The target is a bacterial xanthine dehydrogenase.

Target sequence: MPDISLTINGILKNITIDGKESLLEILRERFELFGAKEGCGYGACGSCTVIVNGKATTACTVRGLKKLDGIDVLTIEGLNPADGSLHPIQECFIEAGAVQCGFCTPGFVLRLHALFTENPNADDELLKTELSKHICRCTGYEAIWQAALASREKYR

Starting binder sequence: GLERQYERLEEGRLIFWDLVEEYFKERERGNLEEIRKRAKKLLEELAELFKNSKDPFLRREVKDLIDHNLELMKDMGVEDVDYEYYEKLN

Structure prediction before any mutation:
């Protein structure tokens, strides 16, 4: 079984894979990083979203030696400040009332973090495109929209 | 197939966010009739997708979008829709 190297939340990991595991399975089952949620399995719901090489990516669709070896992965656990405080985007979501059950929140936070890190002045068209990648079951659209707009201001 | 149904779902999500943006631009001016029409059209398209979907995950995702679209329609003052029927789709 081949060995791969990947960086998870700034820490280099060397693991042996069987070639069938997804990044989502690796994160949850091997490293007990449960912030990425198991949902549809097809990349449509977005609950498994993490940042891979700086890009918001559905972890359930990343599998195989070529896709896994050498990647740099940021999960919600690695985004949170070490002192236990909330990331500014998470504060924006709470202040807008955009956190209900919390199942979809990690994926939204990471997607917006990736977007605004790359594009601090992202216009509303780009924002809509990113938000269309998934939708939250528990949280109303107005709260999500306001949280996203407030989050953008944290990166300007 | 299933892949095409997920493509229709993603298209529906994009239309939904277009409607949200347009609503926020126009709600202070009260010029909502075209947006209301488009939201009702989206509801009809999503309901058909839901009716024809057999996959439980797809059905859940479509239902979630229906629920968001209904919320938007209520906020815009759409009254000629049977909200209870759509809210109870299963």
């Amino acid at each position: 079984m081949p060995d791969i190297s990947l960086t998870i939340n700034g820490i280099l990991k060397n693991i042996t894979i069987d070639g069938k595991e997804s990044l989502l399975e690796i994160l949850r089952e091997r490293f007990e990083l449960f912030g990425a949620k198991e949902g549809c399995g097809y990349g449509a719901c977005g609950s498994c979203t993490v940042i891979v090489n700086g890009k918001a990516t559905t972890a359930c669709t990343v599998r195989g030696l070529k896709k896994l070896d050498g990647i740099d992965v940021l999960t919600i656990e690695g985004l949170n400040p070490a002192d236990g405080s909330l990331h500014p985007i998470q504060e924006c979501f709470i202040e807008a009332g955009a956190v209900q059950c919390g199942f979809c929140t990690p994926g939204f936070v990471l997607r917006l973090h990736a977007l605004f890190t790359e594009n601090p002045n992202a216009d509303d068209e780009l924002l809509k495109t990113e938000l269309s990648k998934h939708i939250c079951r528990c949280t109303g659209y107005e709260a999500i929209w306001q949280a996203a707009l407030a989050s953008r201001e944290k990166y300007r | 197939g299933l892949e095409r149904q997920y493509e229709r779902l993603e298209e529906g999500r994009l239309i939904f966010w277009d409607l949200v943006e347009e609503y926020f631009k126009e709600r202070e001016r009260g010029n909502l009739e075209e947006i209301r029409k488009r939201a009702k059209k989206l509801l009809e398209e999503l309901a058909e997708l839901f009716k024809n979907s057999k996959d439980p995950f797809l059905r859940r995702e479509v239902k979630d979008l229906i629920d968001h679209n209904l919320e938007l329609m209520k906020d815009m003052g759409v009254e000629d829709v049977d909200y209870e029927y759509y809210e109870k789709l299963n």

None of these binders has been made or assayed, so every structure and binding effect here is a prediction.

Round one changes the binder's leucine 14 to arginine, aspartate 18 to tyrosine, valine 20 to phenylalanine and phenylalanine 57 to leucine. The result is computed to be highly unfavorable, and the starting design remains the template, the best design so far. The variant cannot be placed reliably on the target. Losing Asp18's salt bridge to target Lys128, or crowding Val20's space against target Tyr141 and Trp145, could contribute.

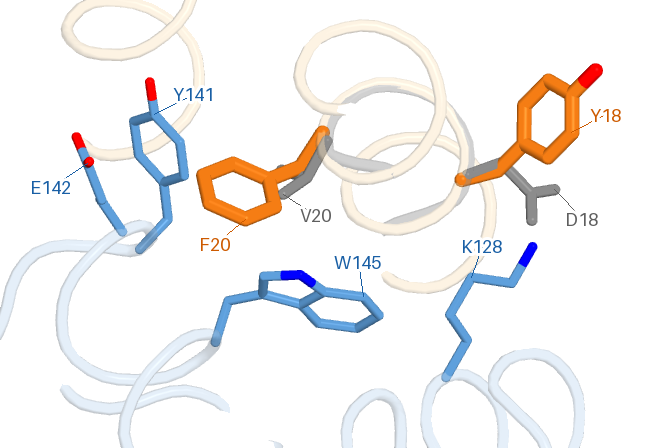
Valine 20 to phenylalanine and aspartate 18 to tyrosine, overlaid on the template's pose near target Lys128, Tyr141 and Trp145, with old side chains gray, new ones orange and target residues blue. Dashes in these pictures mark polar contacts in a single prediction; the text follows the consensus of the predictions, so the two can differ.

Round two substitutes phenylalanine 16 to methionine and leucine 72 to tyrosine. This pair underperforms badly in silico and is dropped. Both original residues lie against target Tyr141, one from helix 1 and the other from helix 3. No dependable complex emerges, perhaps because a flexible chain and a larger, more polar ring fit poorly around that tyrosine.

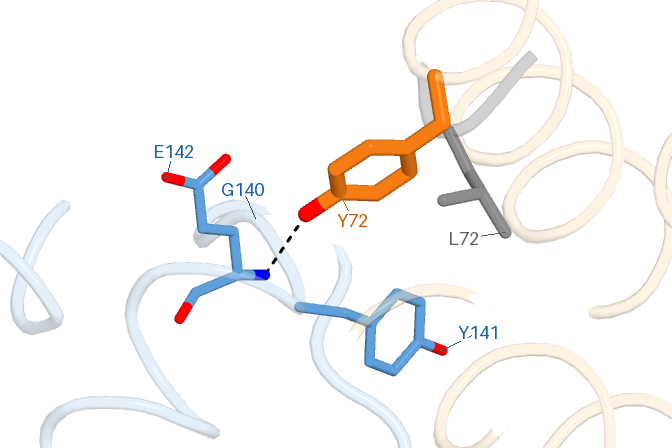
Leucine 72 to tyrosine, beside target Gly140, Tyr141 and Glu142.

Round three combines phenylalanine 16 to alanine, aspartate 18 to arginine, glutamate 21 to arginine and glutamate 71 to aspartate. A much weaker binder is expected, so the template stands. Asp18 and Glu21 both pair with target Lys128, which arginines might repel, while the shorter residues at 16 and 71 would have less reach toward target Tyr141. The variant's position is too uncertain to separate these effects.

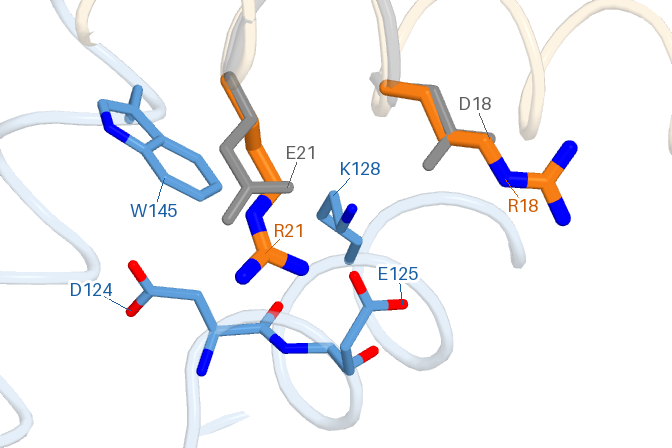
Glutamate 21 and aspartate 18, each changed to arginine, overlaid on the template's pose near target Asp124, Glu125 and Lys128.

In round four, the substitutions are arginine 13 to glutamine, tryptophan 17 to isoleucine, valine 20 to tyrosine and tyrosine 23 to alanine. The predicted effect is strongly negative, and none is kept. Trp17 spans a largely hydrophobic target patch that includes Leu131, Tyr141, Ile144 and Trp145. Isoleucine probably cannot cover it, though with several changes and no credible bound model, that is only an inference.

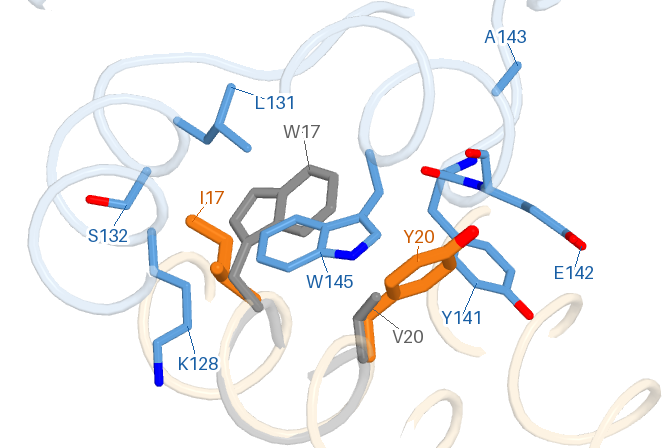
Tryptophan 17 to isoleucine and valine 20 to tyrosine, overlaid on the template's pose near target Leu131, Tyr141 and Trp145.

Round five changes glutamate 71 to leucine and leucine 72 to valine. The pair is computed to be very unfavorable and is discarded. Both helix 3 positions contact target Tyr141 in the template, whereas the variant finds no clear placement. Together with round two, this hints that position 72 is sensitive to side-chain shape, although it never changes alone.

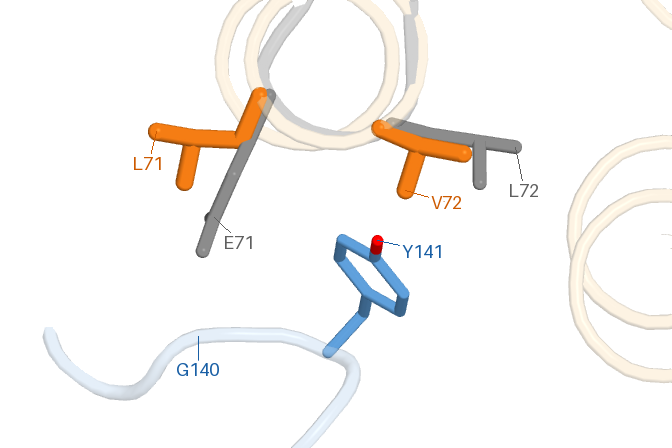
Glutamate 71 to leucine and leucine 72 to valine, overlaid on the template's pose beside target Gly140 and Tyr141.

Round six takes glutamate 61 to aspartate and aspartate 64 to leucine. The variant underperforms in silico, leaving the template unchanged. Both original acids form salt bridges with target Arg137. Shortening one and removing the other's charge plausibly weakens that pairing, but the modelled complex is unreliable.

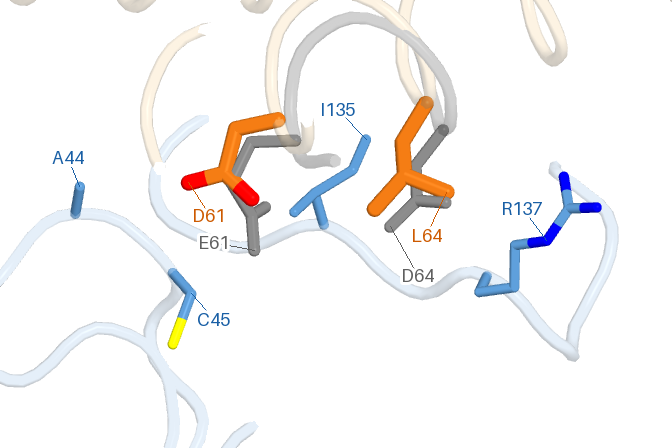
Glutamate 61 to aspartate and aspartate 64 to leucine, near target Cys45, Ile135 and Arg137.

Round seven pairs valine 20 to arginine with glutamate 21 to aspartate. This is expected to be a far weaker binder and is set aside. Its binding geometry is unresolved, but arginine would bring a long, charged chain to Val20's place against target Tyr141 and Trp145. Every replacement tried at 20 is larger than valine, so space may be limited there.

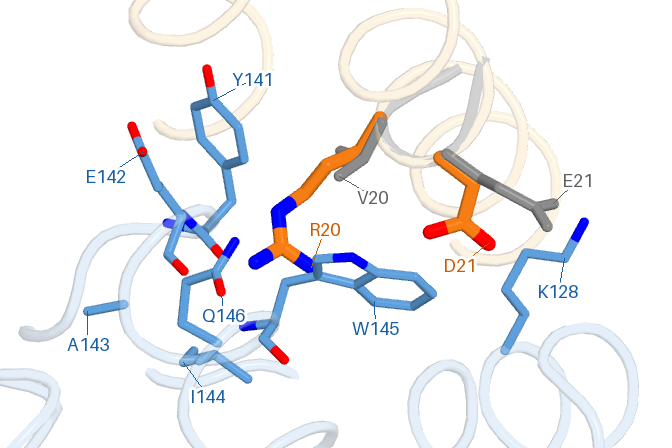
Valine 20 to arginine and glutamate 21 to aspartate, overlaid on the template's pose near target Lys128, Tyr141 and Trp145.

Round eight substitutes arginine 13 to tryptophan and glutamate 61 to tyrosine. The predicted effect is positive, and the variant becomes the template. Position 13 gives up hydrogen bonds to the backbone of target Ala44 and Lys133 and now rests on target Ser132 and Ile135. Tyr61 trades the salt bridge to target Arg137 for a hydrogen bond to the target's Cys40 backbone and packing against Cys40, Cys45 and Ile135. Covering these nonpolar side chains may outweigh the lost polar contacts, which also include binder Arg27's salt bridge to target Glu142.

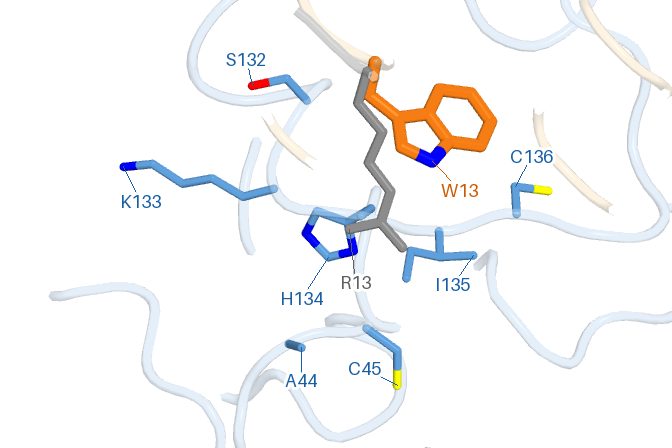
Arginine 13 to tryptophan, with target Ala44, Ser132, Lys133 and Ile135 nearby.

Round nine changes glutamate 10 to lysine and leucine 14 to valine. It underperforms heavily in silico and is not adopted. In the template, Glu10 only grazes target Ser132 and Lys133, and Leu14 leans on target Lys128 and Ser132. These modest contacts do not explain why the variant lacks a trustworthy pose.

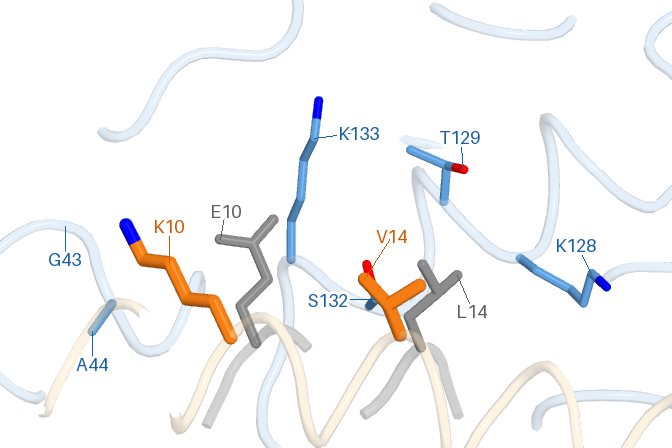
Leucine 14 to valine and glutamate 10 to lysine, near target Ala44, Lys128, Ser132 and Lys133.

Round ten alters helix 3 with phenylalanine 57 to arginine, histidine 68 to glutamine, glutamate 71 to arginine and lysine 74 to arginine. The set is computed to be favorable and carries forward. Position 57, which had drifted out of contact, now hydrogen-bonds to the backbone of target Gly39 and Cys40. Gln68 keeps histidine's hydrogen bonds to the backbone of target Cys136 and Thr139 and adds one to that of Tyr141. Arg71 stays against target Tyr141 and gains a salt bridge to Glu142, while position 74 still makes no lasting contact. Better pairing with the target's loop backbone may help, but no substitution is isolated.

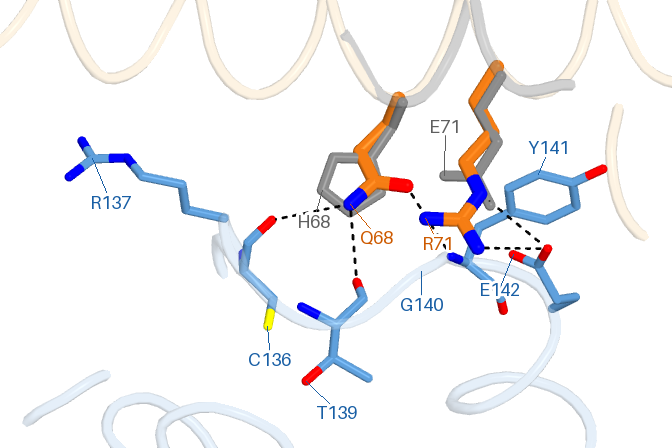
Histidine 68 to glutamine and glutamate 71 to arginine, along target Cys136, Thr139, Tyr141 and Glu142.

Round eleven tries leucine 9 to methionine, glutamate 10 to lysine, aspartate 64 to alanine and arginine 71 to lysine. The predicted effect is sharply negative, so the template holds. The variant has no well-defined bound arrangement. Alanine removes the remaining salt bridge to target Arg137, and since round six also removes Asp64, that acid may be important.

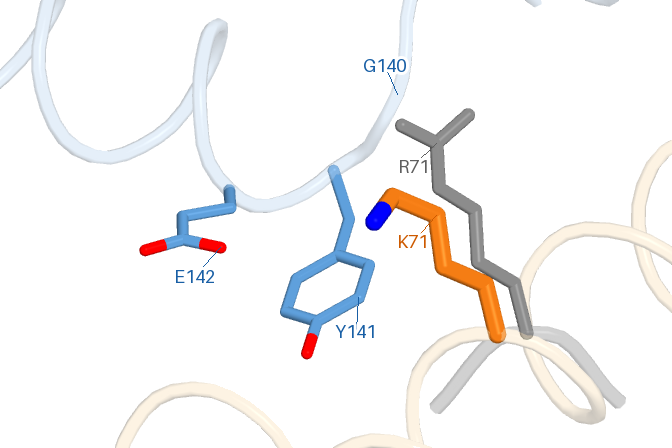
Arginine 71 to lysine, beside target Gly140, Tyr141 and Glu142.

Round twelve combines glutamate 10 to lysine with glutamate 21 to valine. The variant outperforms the template in silico and replaces it. Lys10 now touches target Ala44. Val21 loses glutamate's salt bridge to target Lys128 but still packs against Lys128 and Trp145, and it no longer puts a negative charge near target Asp124 and Glu125. That relief may be the benefit, particularly as Lys10 also appears in two unfavorable variants.

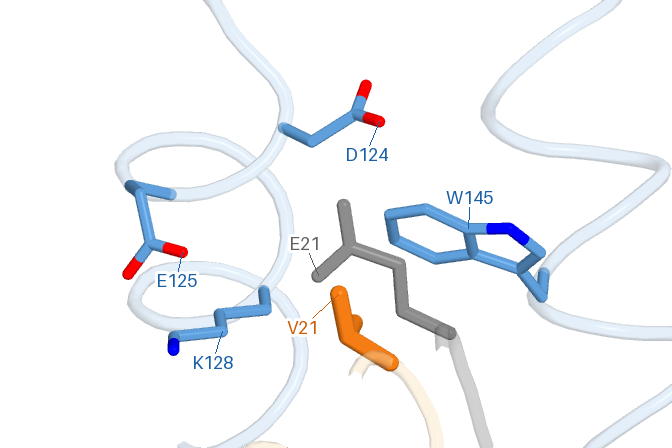
Glutamate 21 to valine, near target Asp124, Glu125, Lys128 and Trp145.

Round thirteen reverts tyrosine 61 to glutamate and arginine 71 to glutamate. It is expected to be a much weaker binder, and both reversions are rejected. Glu61 retains contact with target Ile135 but loses Cys40 and Cys45, including the backbone hydrogen bond, without regaining Arg137. Glu71 still touches target Tyr141. The visible loss is therefore at 61, though an acid at 71 might also repel target Glu142.

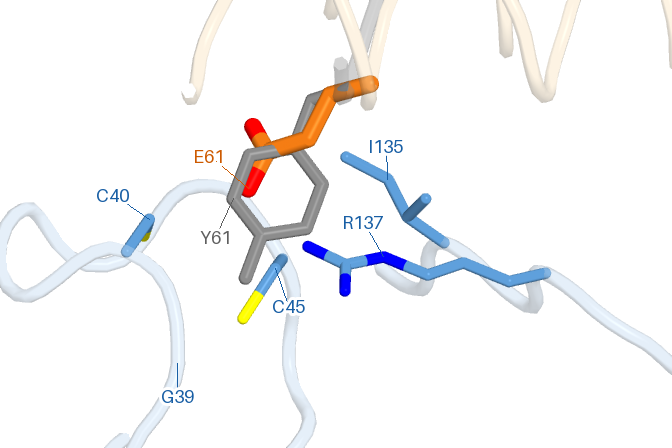
Tyrosine 61 to glutamate, among target Cys40, Cys45, Ile135 and Arg137.

Round fourteen substitutes tryptophan 13 to valine and leucine 14 to valine. The pair is computed to be favorable, giving a new template. Val13 keeps tryptophan's contacts with target Ser132 and Ile135, while Val14 only brushes Ser132. Binder Leu9 now packs against target Ile135, Tyr61 reaches target Gly39, and Arg27 recovers its salt bridge to target Glu142. Less bulk may let the binder settle more closely. Val14 and Lys10, unfavorable together in round nine, now coexist, so their effect seems to depend on context.

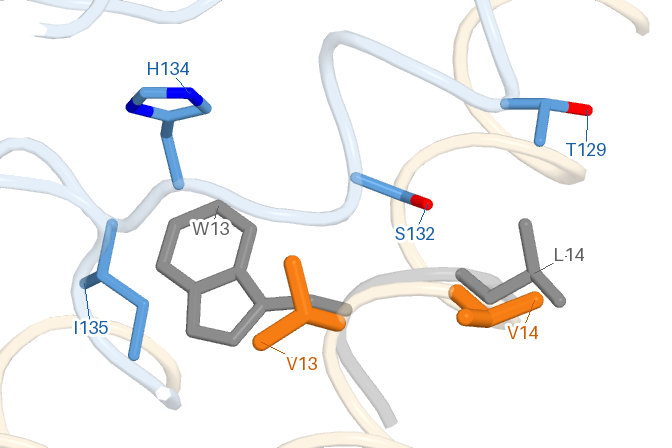
Tryptophan 13 and leucine 14, each changed to valine, near target Ser132, His134 and Ile135.

Round fifteen changes leucine 2 to valine and tryptophan 17 to glutamate. This variant underperforms by a wide margin in silico and is left behind. Leu2 normally contacts target Tyr42, and Trp17 covers the patch around target Leu131, Ile144 and Trp145. No convincing complex forms, consistent with round four's suggestion that this patch needs a large aromatic side chain.

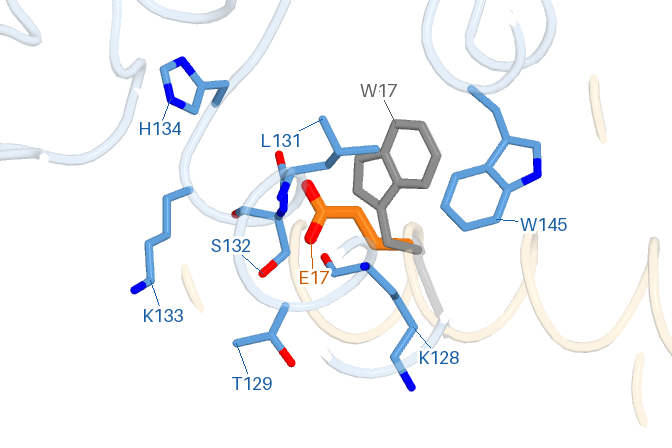
Tryptophan 17 to glutamate, overlaid on the template's pose near target Leu131, Ser132 and Trp145.

Round sixteen takes valine 13 to tryptophan and glutamate 45 to aspartate. The predicted effect is negative, and the template is retained. Trp13 touches target Ile135 but loses Ser132, and binder Asp18 stops packing against target Lys128. Position 45, on helix 2, makes no lasting target contact in either form. Valine thus appears to fit better at 13, although an indirect effect from 45 is possible.

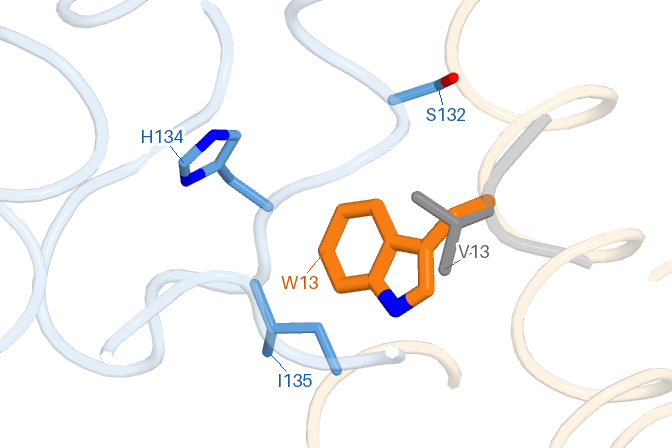
Valine 13 to tryptophan, beside target Ser132, His134 and Ile135.

The best design comes from round fourteen and also carries the substitutions of rounds eight, ten and twelve, with valine superseding tryptophan at 13. Its interface is modelled with confidence, and it is expected to be a far stronger binder than the starting design.

Final binder sequence: GLERQYERLKEGVVIFWDLVVEYFKERERGNLEEIRKRAKKLLEELAELFKNSKDPRLRRYVKDLIDQNLRLMRDMGVEDVDYEYYEKLN

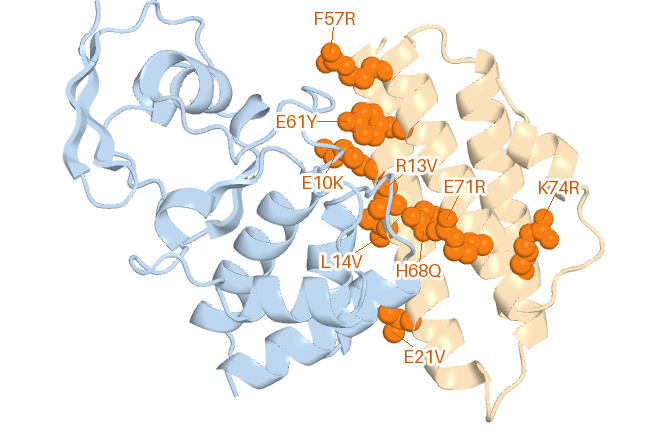
The final complex, with the target pale blue, the binder pale orange and side chains that differ from the start as orange spheres.

The predictions favor a hydrophobic face on helix 1 and more polar contacts from helix 3, though all the evidence comes from combined substitutions. Trp17 covers the target's Leu131, Ile144 and Trp145 patch, and Phe16, Val20, Phe24 and Leu72 surround target Tyr141. Compact nonpolar residues suit position 13, against target Ile135, and position 21, near the target's acidic Asp124 and Glu125. Along the target's loops, the favored residues are tyrosine at 61 against Cys40 and Cys45, glutamine at 68 for backbone hydrogen bonds, and arginine at 57 and 71. Acids at 18 and 64 complement target Lys128 and Arg137. The models argue against replacing Trp17, enlarging Val20, reshaping Phe16 or Leu72, removing either of those acids, or returning to glutamate at both 61 and 71.